# Mutating a minibinder against the cysteine protease Prp

The target is ribosomal processing cysteine protease Prp from an unclassified Clostridium, possibly one domain of it: MTTVHIGACAVELKGHADAPRNEQDHDLVCAAISALTCTLAEVVRRAYVAGALLCEPQIKISPGNVCICCAPMANESTVLAAFTFFRCGMEILAESYPGHIQIS

The starting design is an 83-residue minibinder: SSSSSSSMLSFAKRFVEALKEYAKKKGLDALELVKLAAALLEGLLEGDKEAVVEAAKEVLEESEDDDDTEEFIERLEEIAEES

Co-folded model of the target and the binder:
């Protein structure tokens, strides 16, 4: 079970290590989560390099623990859009795999 | 072009609403949803709405003979133009 907390510019995922089964669905959900989190992190990194963030973002990606947090400038919308797409992806996954992922 | 009141956030919110309706209608499996969500995020790396629409279209071509999919693609293009 992966627990996901999603804000407008912050996400936290925990529980990859708590997945008790090596089912095909578990592997698919883990791959989906990895793809979404890695791409979101890259958007945030590029936004920082481009000067669109107020400070250095927090980006930690490890097995069973993901934290991506940033502080976009007031007129920045691309980073917020990325978090919106990320939330959409997680909501769809949670609906399709309610035993593997839970959004809180 | 039109007044630049559009924002990437407004585009993303409308895009997600359209995607949720399409996903319900089609009953998409997890693999297609993963590909589509990743493609949307990759499109944002290019920094424009057209790149997001094109990335989505590439994934959707796997079911391109479907009237529902064609309608959805047209809706995404409208959202990009309106936003």
């Amino acid at each position: 079970m992966t627990t996901v907390h999603i804000g407008a510019c912050a996400v936290e995922l925990k529980g990859h290590a708590d997945a008790p089964r090596n089912e095909q669905d578990h592997d698919l959900v883990c791959a989906a989560i990895s793809a979404l989190t890695c791409t979101l992190a890259e958007v945030v990194r590029r936004a920082y390099v481009a000067g669109a963030l107020l400070c250095e973002p927090q980006i930690k990606i490890s097995p069973g623990n993901v934290c991506i947090c940033c502080a976009p400038m007031a007129n920045e919308s691309t980073v917020l859009a990325a978090f919106t797409f990320f939330r959409c992806g997680m909501e769809i996954l949670a609906e399709s795999y309610p035993g593997h992922i839970q959004i809180s | 072009s039109s007044s630049s009141s559009s924002s990437m956030l407004s585009f993303a919110k409308r895009f997600v609403e359209a995607l949720k309706e399409y996903a319900k209608k089609k009953g998409l499996d997890a693999l297609e949803l993963v590909k589509l969500a990743a493609a949307l995020l990759e499109g944002l790396l290019e920094g424009d709405k057209e790149a997001v629409v094109e990335a989505a279209k590439e994934v959707l071509e796997e079911s391109e003979d479907d009237d529902d999919t064609e309608e959805f693609i047209e809706r995404l293009e409208e959202i990009a133009e309106e936003s």

The site is a largely helical, hydrophobic surface. The binder's first helix lies along the target from Ser77 to Ile92, its second helix reaches the stretch from Ala32 to Arg46, and all three of its helices meet target Phe85. Every structure here, and every verdict on whether binding rises, falls or holds, comes from computation rather than measurement. Each candidate mutates the running best and is compared with it.

## V16S

Q: What happens when valine in the binder's first helix becomes serine?

A: V16S is predicted to improve binding and joins the running best. Val16 touches target Phe85 and Cys88, while Ser16 keeps only Cys88. Nearby, binder Lys20 gains packing against target Glu91 and Ile92, so the smaller side chain may let the helix settle differently.

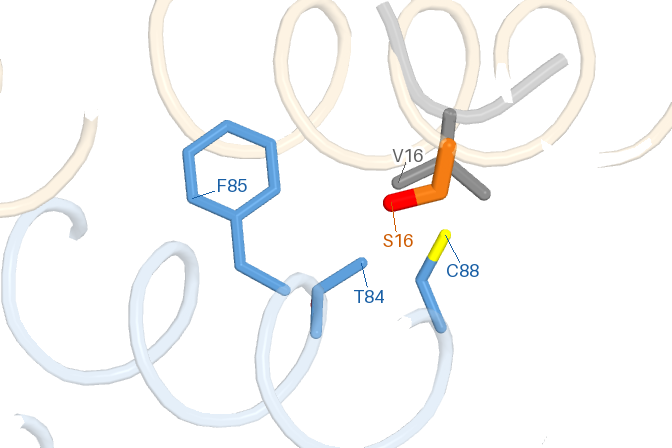
V16S beside target Thr84, Phe85 and Cys88, with the old side chain gray, the new one orange and target residues blue. These views use one predicted model apiece and draw its polar contacts as dashes; the text goes by what most predictions agree on, which may be fewer bonds.

## S16A

Q: How does alanine fare at the same position?

A: Predicted binding is much weaker with S16A. Both residues touch target Cys88, so the contacts leave the drop unexplained. Smallness alone is evidently not enough, and Ser16 stays.

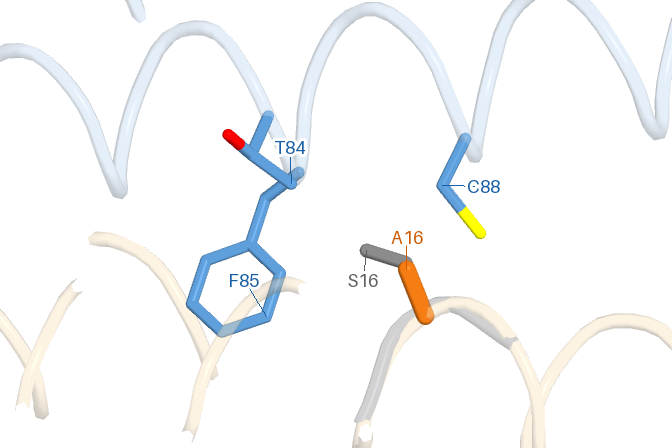
S16A with target Thr84, Phe85 and Cys88.

## S5L+K13S+K20F+A37N

Q: What comes of three mutations in the first helix and one in the second?

A: Together they are predicted to impair binding severely, and no reliable complex emerges. The set replaces binder Ser5, which hydrogen-bonds to the backbone of target Asn75, and removes Lys20's salt bridge to target Glu91. Binder Lys13 and Ala37 only graze the target. The lost polar links could matter, but no single mutation can be blamed.

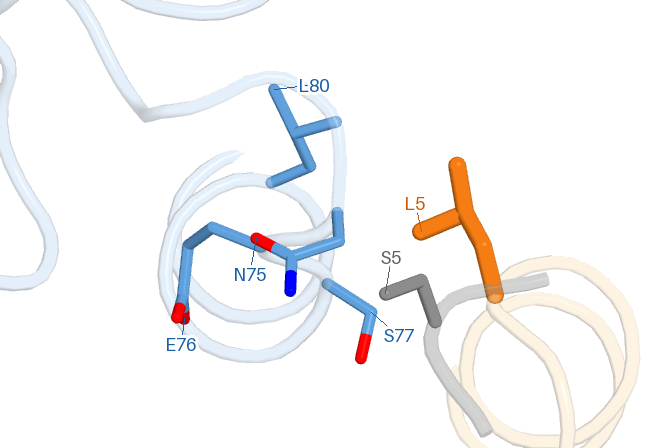
S5L near target Asn75, Glu76, Ser77 and Leu80.

## M8L

Q: What if binder Met8 becomes a branched leucine?

A: M8L is predicted to be harmless, though no gain, so Met8 remains. Methionine rests on target Ser77 and leucine on Thr78, apparently an even trade.

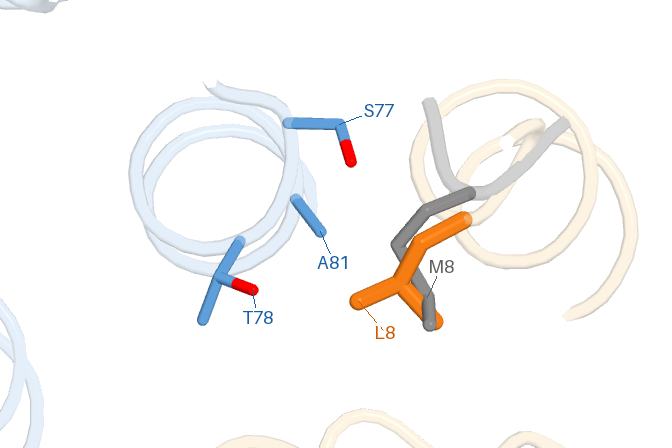
M8L with target Ser77, Thr78 and Ala81.

## L33Y

Q: What does an aromatic ring do at binder position 33, in the second helix?

A: L33Y is predicted to be very harmful and is dropped. Leu33 nestles against target Gly89, Ile92 and Leu93, whereas tyrosine keeps only Ile92. Glycine leaves a shallow hollow on a helix, and this one may not fit a long, rigid ring.

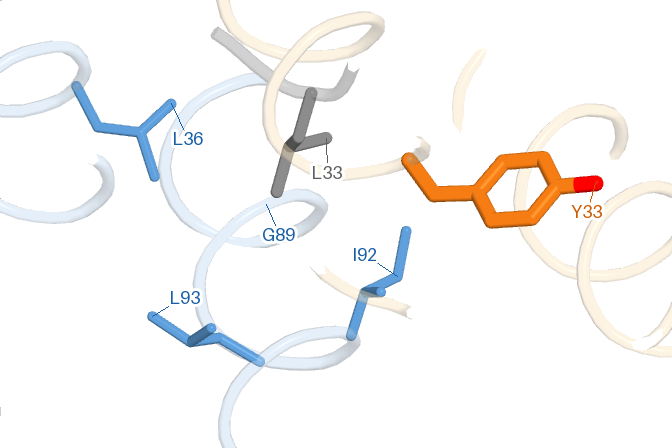
L33Y with target Leu36, Gly89, Ile92 and Leu93.

## L41M

Q: Further along that helix, how does methionine compare with leucine?

A: Predicted binding is stronger, and L41M is carried forward. Leu41 touches target Thr39, Glu42 and Val43; Met41 gives up Glu42 and reaches Ala82. The flexible, unbranched chain probably extends better toward the nonpolar surface between the target's helices.

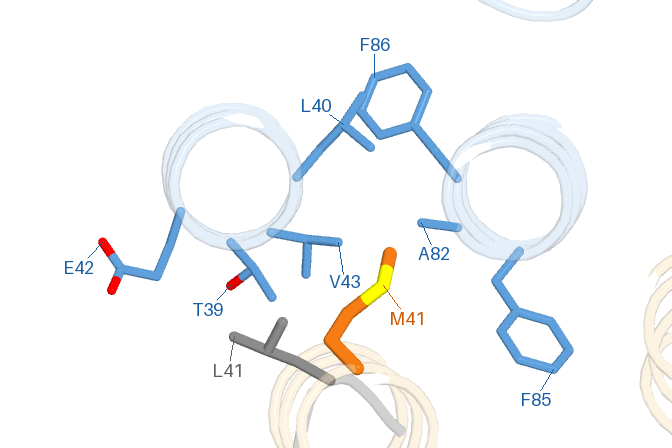
L41M among target Thr39, Leu40, Glu42, Val43, Ala82, Phe85 and Phe86.

## S1I+F11Q+K13R+K20S

Q: What follows from changing the binder's first residue and three in its first helix?

A: The candidate is predicted to impair binding greatly and has no dependable docked structure. Binder Ser1 makes no lasting contact, and Phe11 and Lys13 merely brush the target. Lys20, however, pairs with target Glu91 and leans on Ile92, and serine lacks both its charge and its reach. That loss is a plausible but unisolated cause.

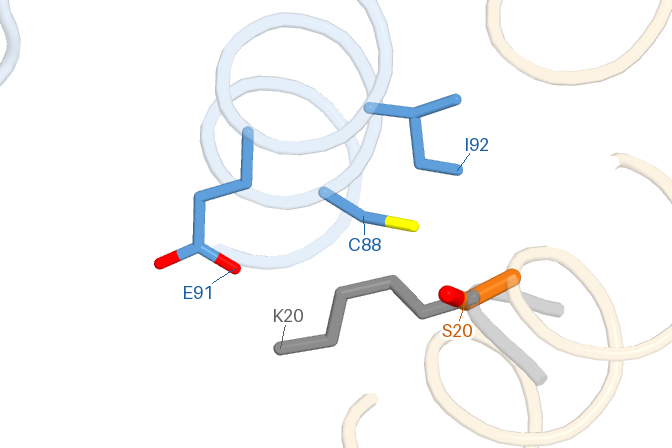
K20S with target Cys88, Glu91 and Ile92.

## S16I+L40S+M41L+E42D

Q: How does the binder respond to a new residue at 16 and three consecutive mutations in its second helix?

A: Predicted binding falls sharply, so none is kept. Ile16 touches more of the target, adding Thr84 and Phe85, but binder Leu19 loses target Cys88 and Ile92. Ser40 puts a small polar group against target Phe85, Leu41 trades target Val43 for Phe85, and the shorter Asp42 loses the salt bridge to target Arg46. Their separate effects are unknown.

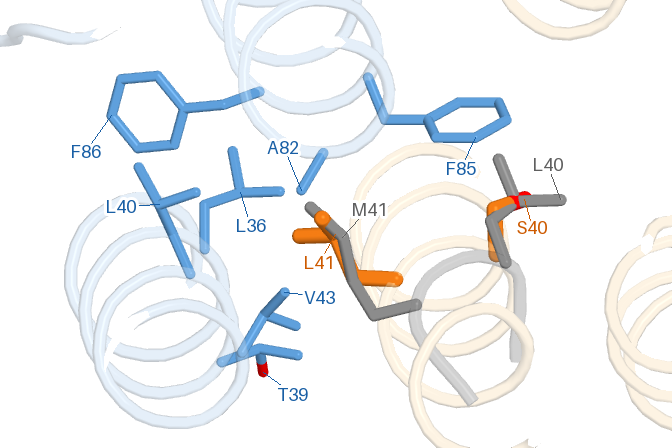
M41L and L40S with target Leu36, Thr39, Leu40, Val43, Ala82, Phe85 and Phe86.

## L9T+A12E+S16W+L33V

Q: What is the effect of changing four side chains that face the target?

A: This set is predicted to be highly harmful, leaving no trustworthy binding arrangement. In the running best, Leu9 covers target Leu80, Ala12 sits against target Ala81, Thr84 and Phe85, Ser16 meets target Cys88, and Leu33 lies over target Gly89. A charged glutamate and a bulky tryptophan may crowd the first helix off the surface, though neither is tested alone.

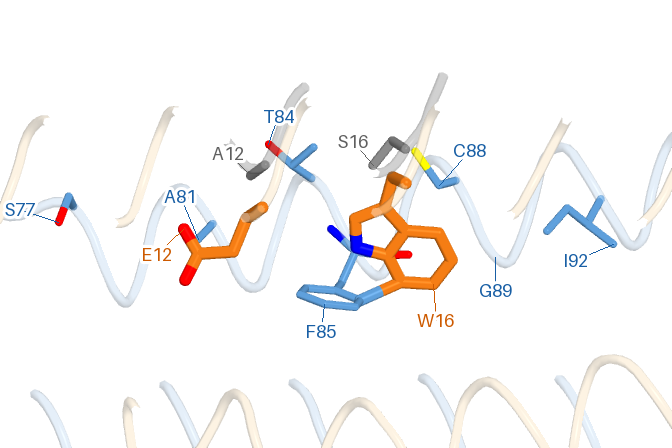
S16W and A12E near target Ser77, Ala81, Thr84, Phe85, Cys88, Gly89 and Ile92.

## L33V

Q: What does L33V do by itself?

A: Predicted binding is about unchanged, and Leu33 stays. Valine keeps leucine's contacts with target Gly89, Ile92 and Leu93, so a shorter branched chain seems sufficient. The previous candidate's decline therefore probably involves its other mutations.

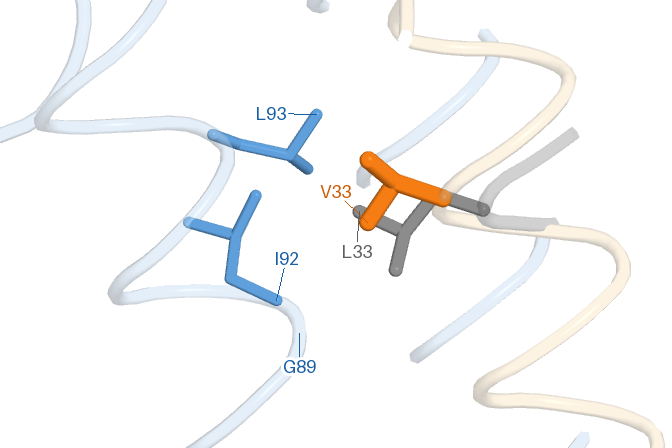
L33V with target Gly89, Ile92 and Leu93.

## L9M+A37V+A38H+D48S

Q: What results from mutating the binder's first two helices and a loop together?

A: The combination is predicted to be helpful, and all four mutations enter the running best. Met9 keeps target Leu80 and adds Ala81. Val37 rests against target Leu36, which alanine only skims, while binder Val34 gains that same leucine and Met41 gains target Phe85. His38 hardly touches target Thr39, and position 48 has no stable contact before or after. Fuller hydrophobic packing is a likely reason, but the credit belongs to the set.

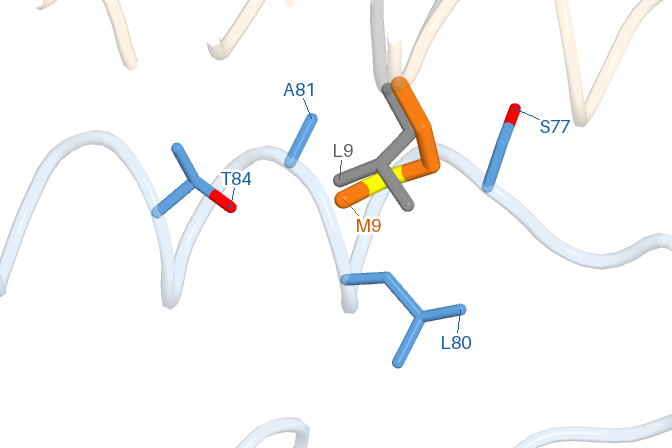
L9M with target Ser77, Leu80, Ala81 and Thr84.

## A12G+F15W+A23I+A30R

Q: What if three interface alanines and a phenylalanine are replaced?

A: Predicted binding is far weaker, with no credible placement of the binder. Glycine removes Ala12's methyl from beside target Phe85 and can loosen a helix. The other mutations add bulk where Phe15 meets target Phe85, Ala23 meets target Ile92, and Ala30 meets target Leu28 and Tyr97, with a backbone hydrogen bond to the latter. Any of these could disturb the fit.

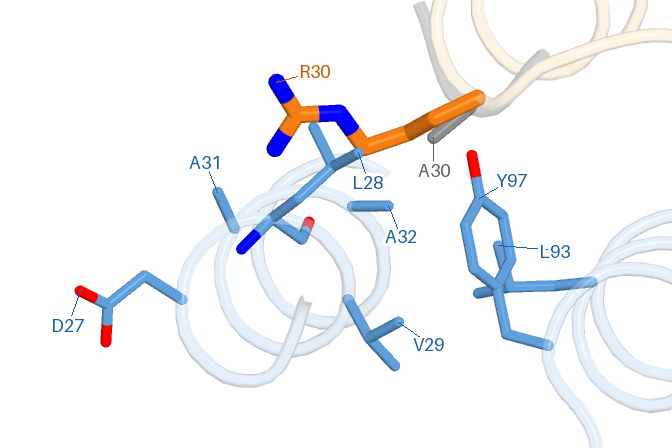
A30R, laid onto the earlier design's pose, with target Asp27, Leu28, Val29, Ala31, Ala32, Leu93 and Tyr97.

## V37I

Q: What does one more carbon do at binder position 37?

A: V37I is predicted to leave binding much the same, so Val37 is retained. Isoleucine keeps target Leu36 and also reaches Gly89. There seems to be room for it, but little to gain.

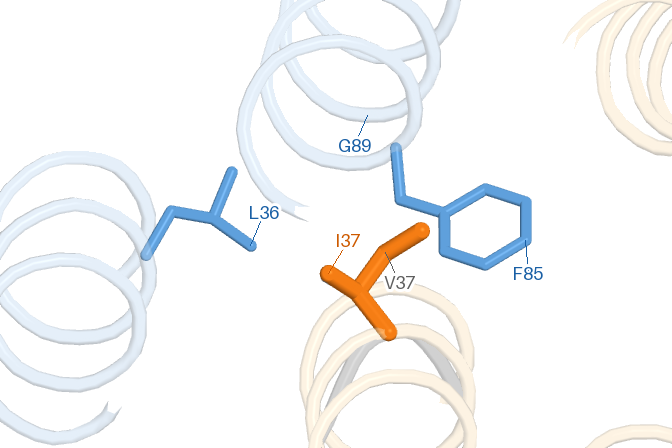
V37I with target Leu36, Phe85 and Gly89.

## S5T

Q: How does threonine compare with serine near the binder's N terminus?

A: S5T is predicted to be harmless, without displacing the running best. Both residues touch target Asn75, and threonine hydrogen-bonds to its backbone. Binder Glu42 also regains its salt bridge to target Arg46. Such exposed polar links may add little because water competes for them.

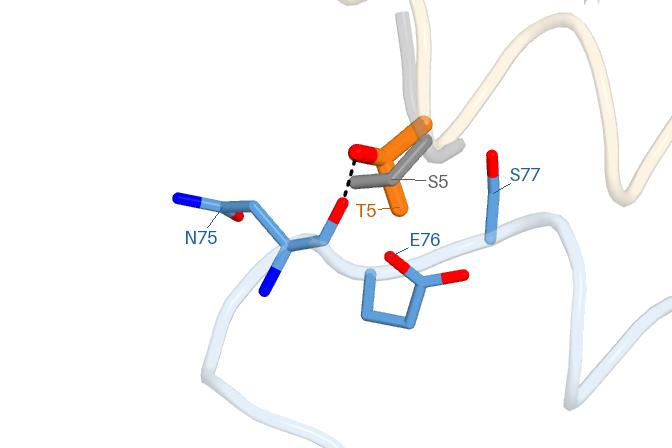
S5T with target Asn75, Glu76 and Ser77.

## L33M

Q: How does methionine fare at binder position 33?

A: L33M is predicted to impair binding markedly and is discarded. Like tyrosine, it keeps target Ile92 but loses Gly89 and Leu93, and binder Leu19 also comes away from target Cys88 and Ile92. With leucine and valine both tolerated, this spot appears to prefer a compact, branched shape.

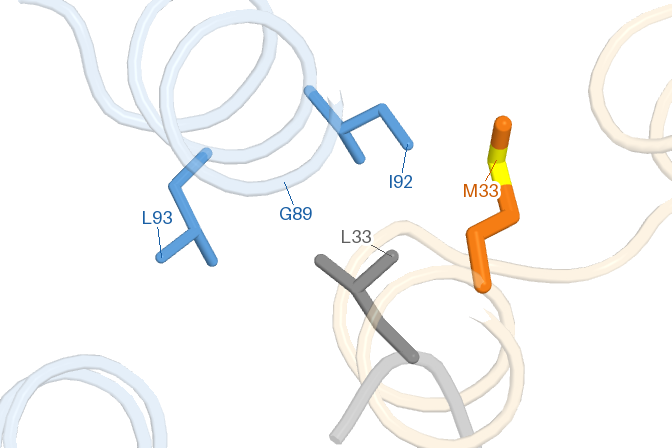
L33M with target Gly89, Ile92 and Leu93.

## D29N

Q: What happens when a binder loop loses a negative charge?

A: Predicted binding holds about level with D29N, and Asp29 stays. Either residue only grazes target Tyr97, which suggests that the charge matters little here.

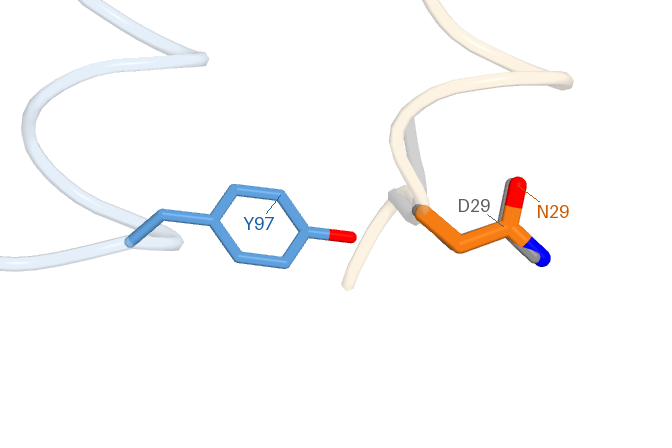
D29N beside target Tyr97.

## A23E

Q: What does glutamate do at position 23 of the binder's first helix?

A: A23E is predicted to be strongly harmful and is not adopted. Glu23 keeps alanine's contact with target Ile92 and adds a hydrogen bond to target Ser96, so lost contacts do not explain the result. Partly burying a charge beside isoleucine may cost more than the bond returns.

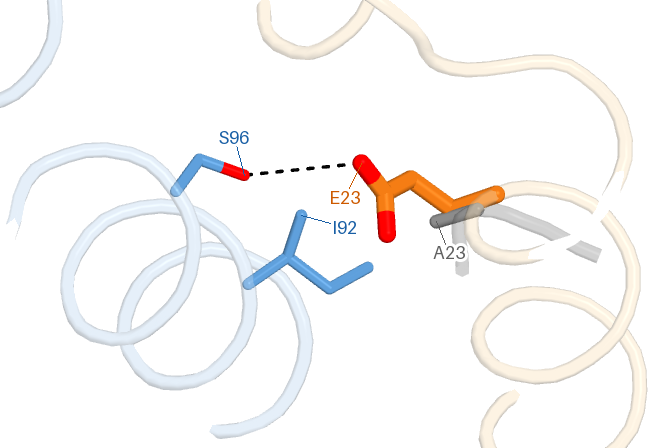
A23E with target Ile92 and Ser96.

## The best design overall

The best design carries L9M+V16S+A37V+A38H+L41M+D48S. Its modelled interface is confident, and its predicted binding is far stronger than that of the start.

Its sequence is: SSSSSSSMMSFAKRFSEALKEYAKKKGLDALELVKLVHALMEGLLEGSKEAVVEAAKEVLEESEDDDDTEEFIERLEEIAEES

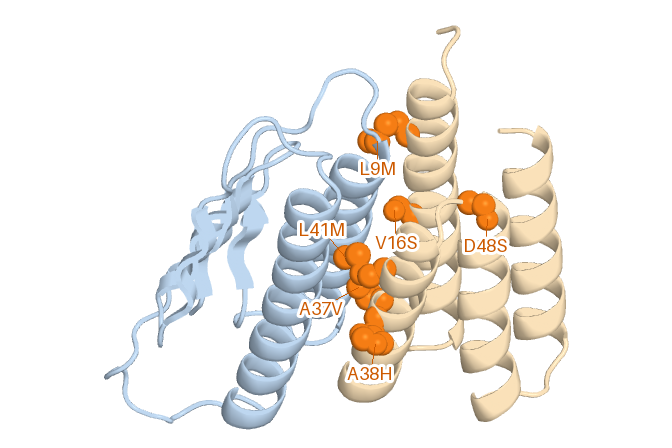
The final complex, with the target pale blue, the binder pale orange and side chains that differ from the start as orange spheres.

## What this target wants

The predictions favor hydrophobic cover around target Phe85, supplied by binder Ala12, Phe15, Leu40, Met41, Leu44 and Val52. They favor methionine at binder position 41, reaching between the target's helices, and serine at 16, facing target Cys88. Binder position 33 is best filled by leucine or valine against target Gly89, Ile92 and Leu93, while 37 accepts valine or isoleucine against target Leu36.

Binder Met9, on target Leu80 and Ala81, belongs to a favorable set. Lys20's salt bridge to target Glu91 and the close-fitting alanines at 12 and 30 look worth keeping, though they are changed only in groups. Binder positions 5, 8 and 29 tolerate conservative swaps.

The predictions argue against alanine at binder position 16, tyrosine or methionine at 33, and glutamate at 23. On this surface, a suitable shape appears to count for more than an extra contact or hydrogen bond.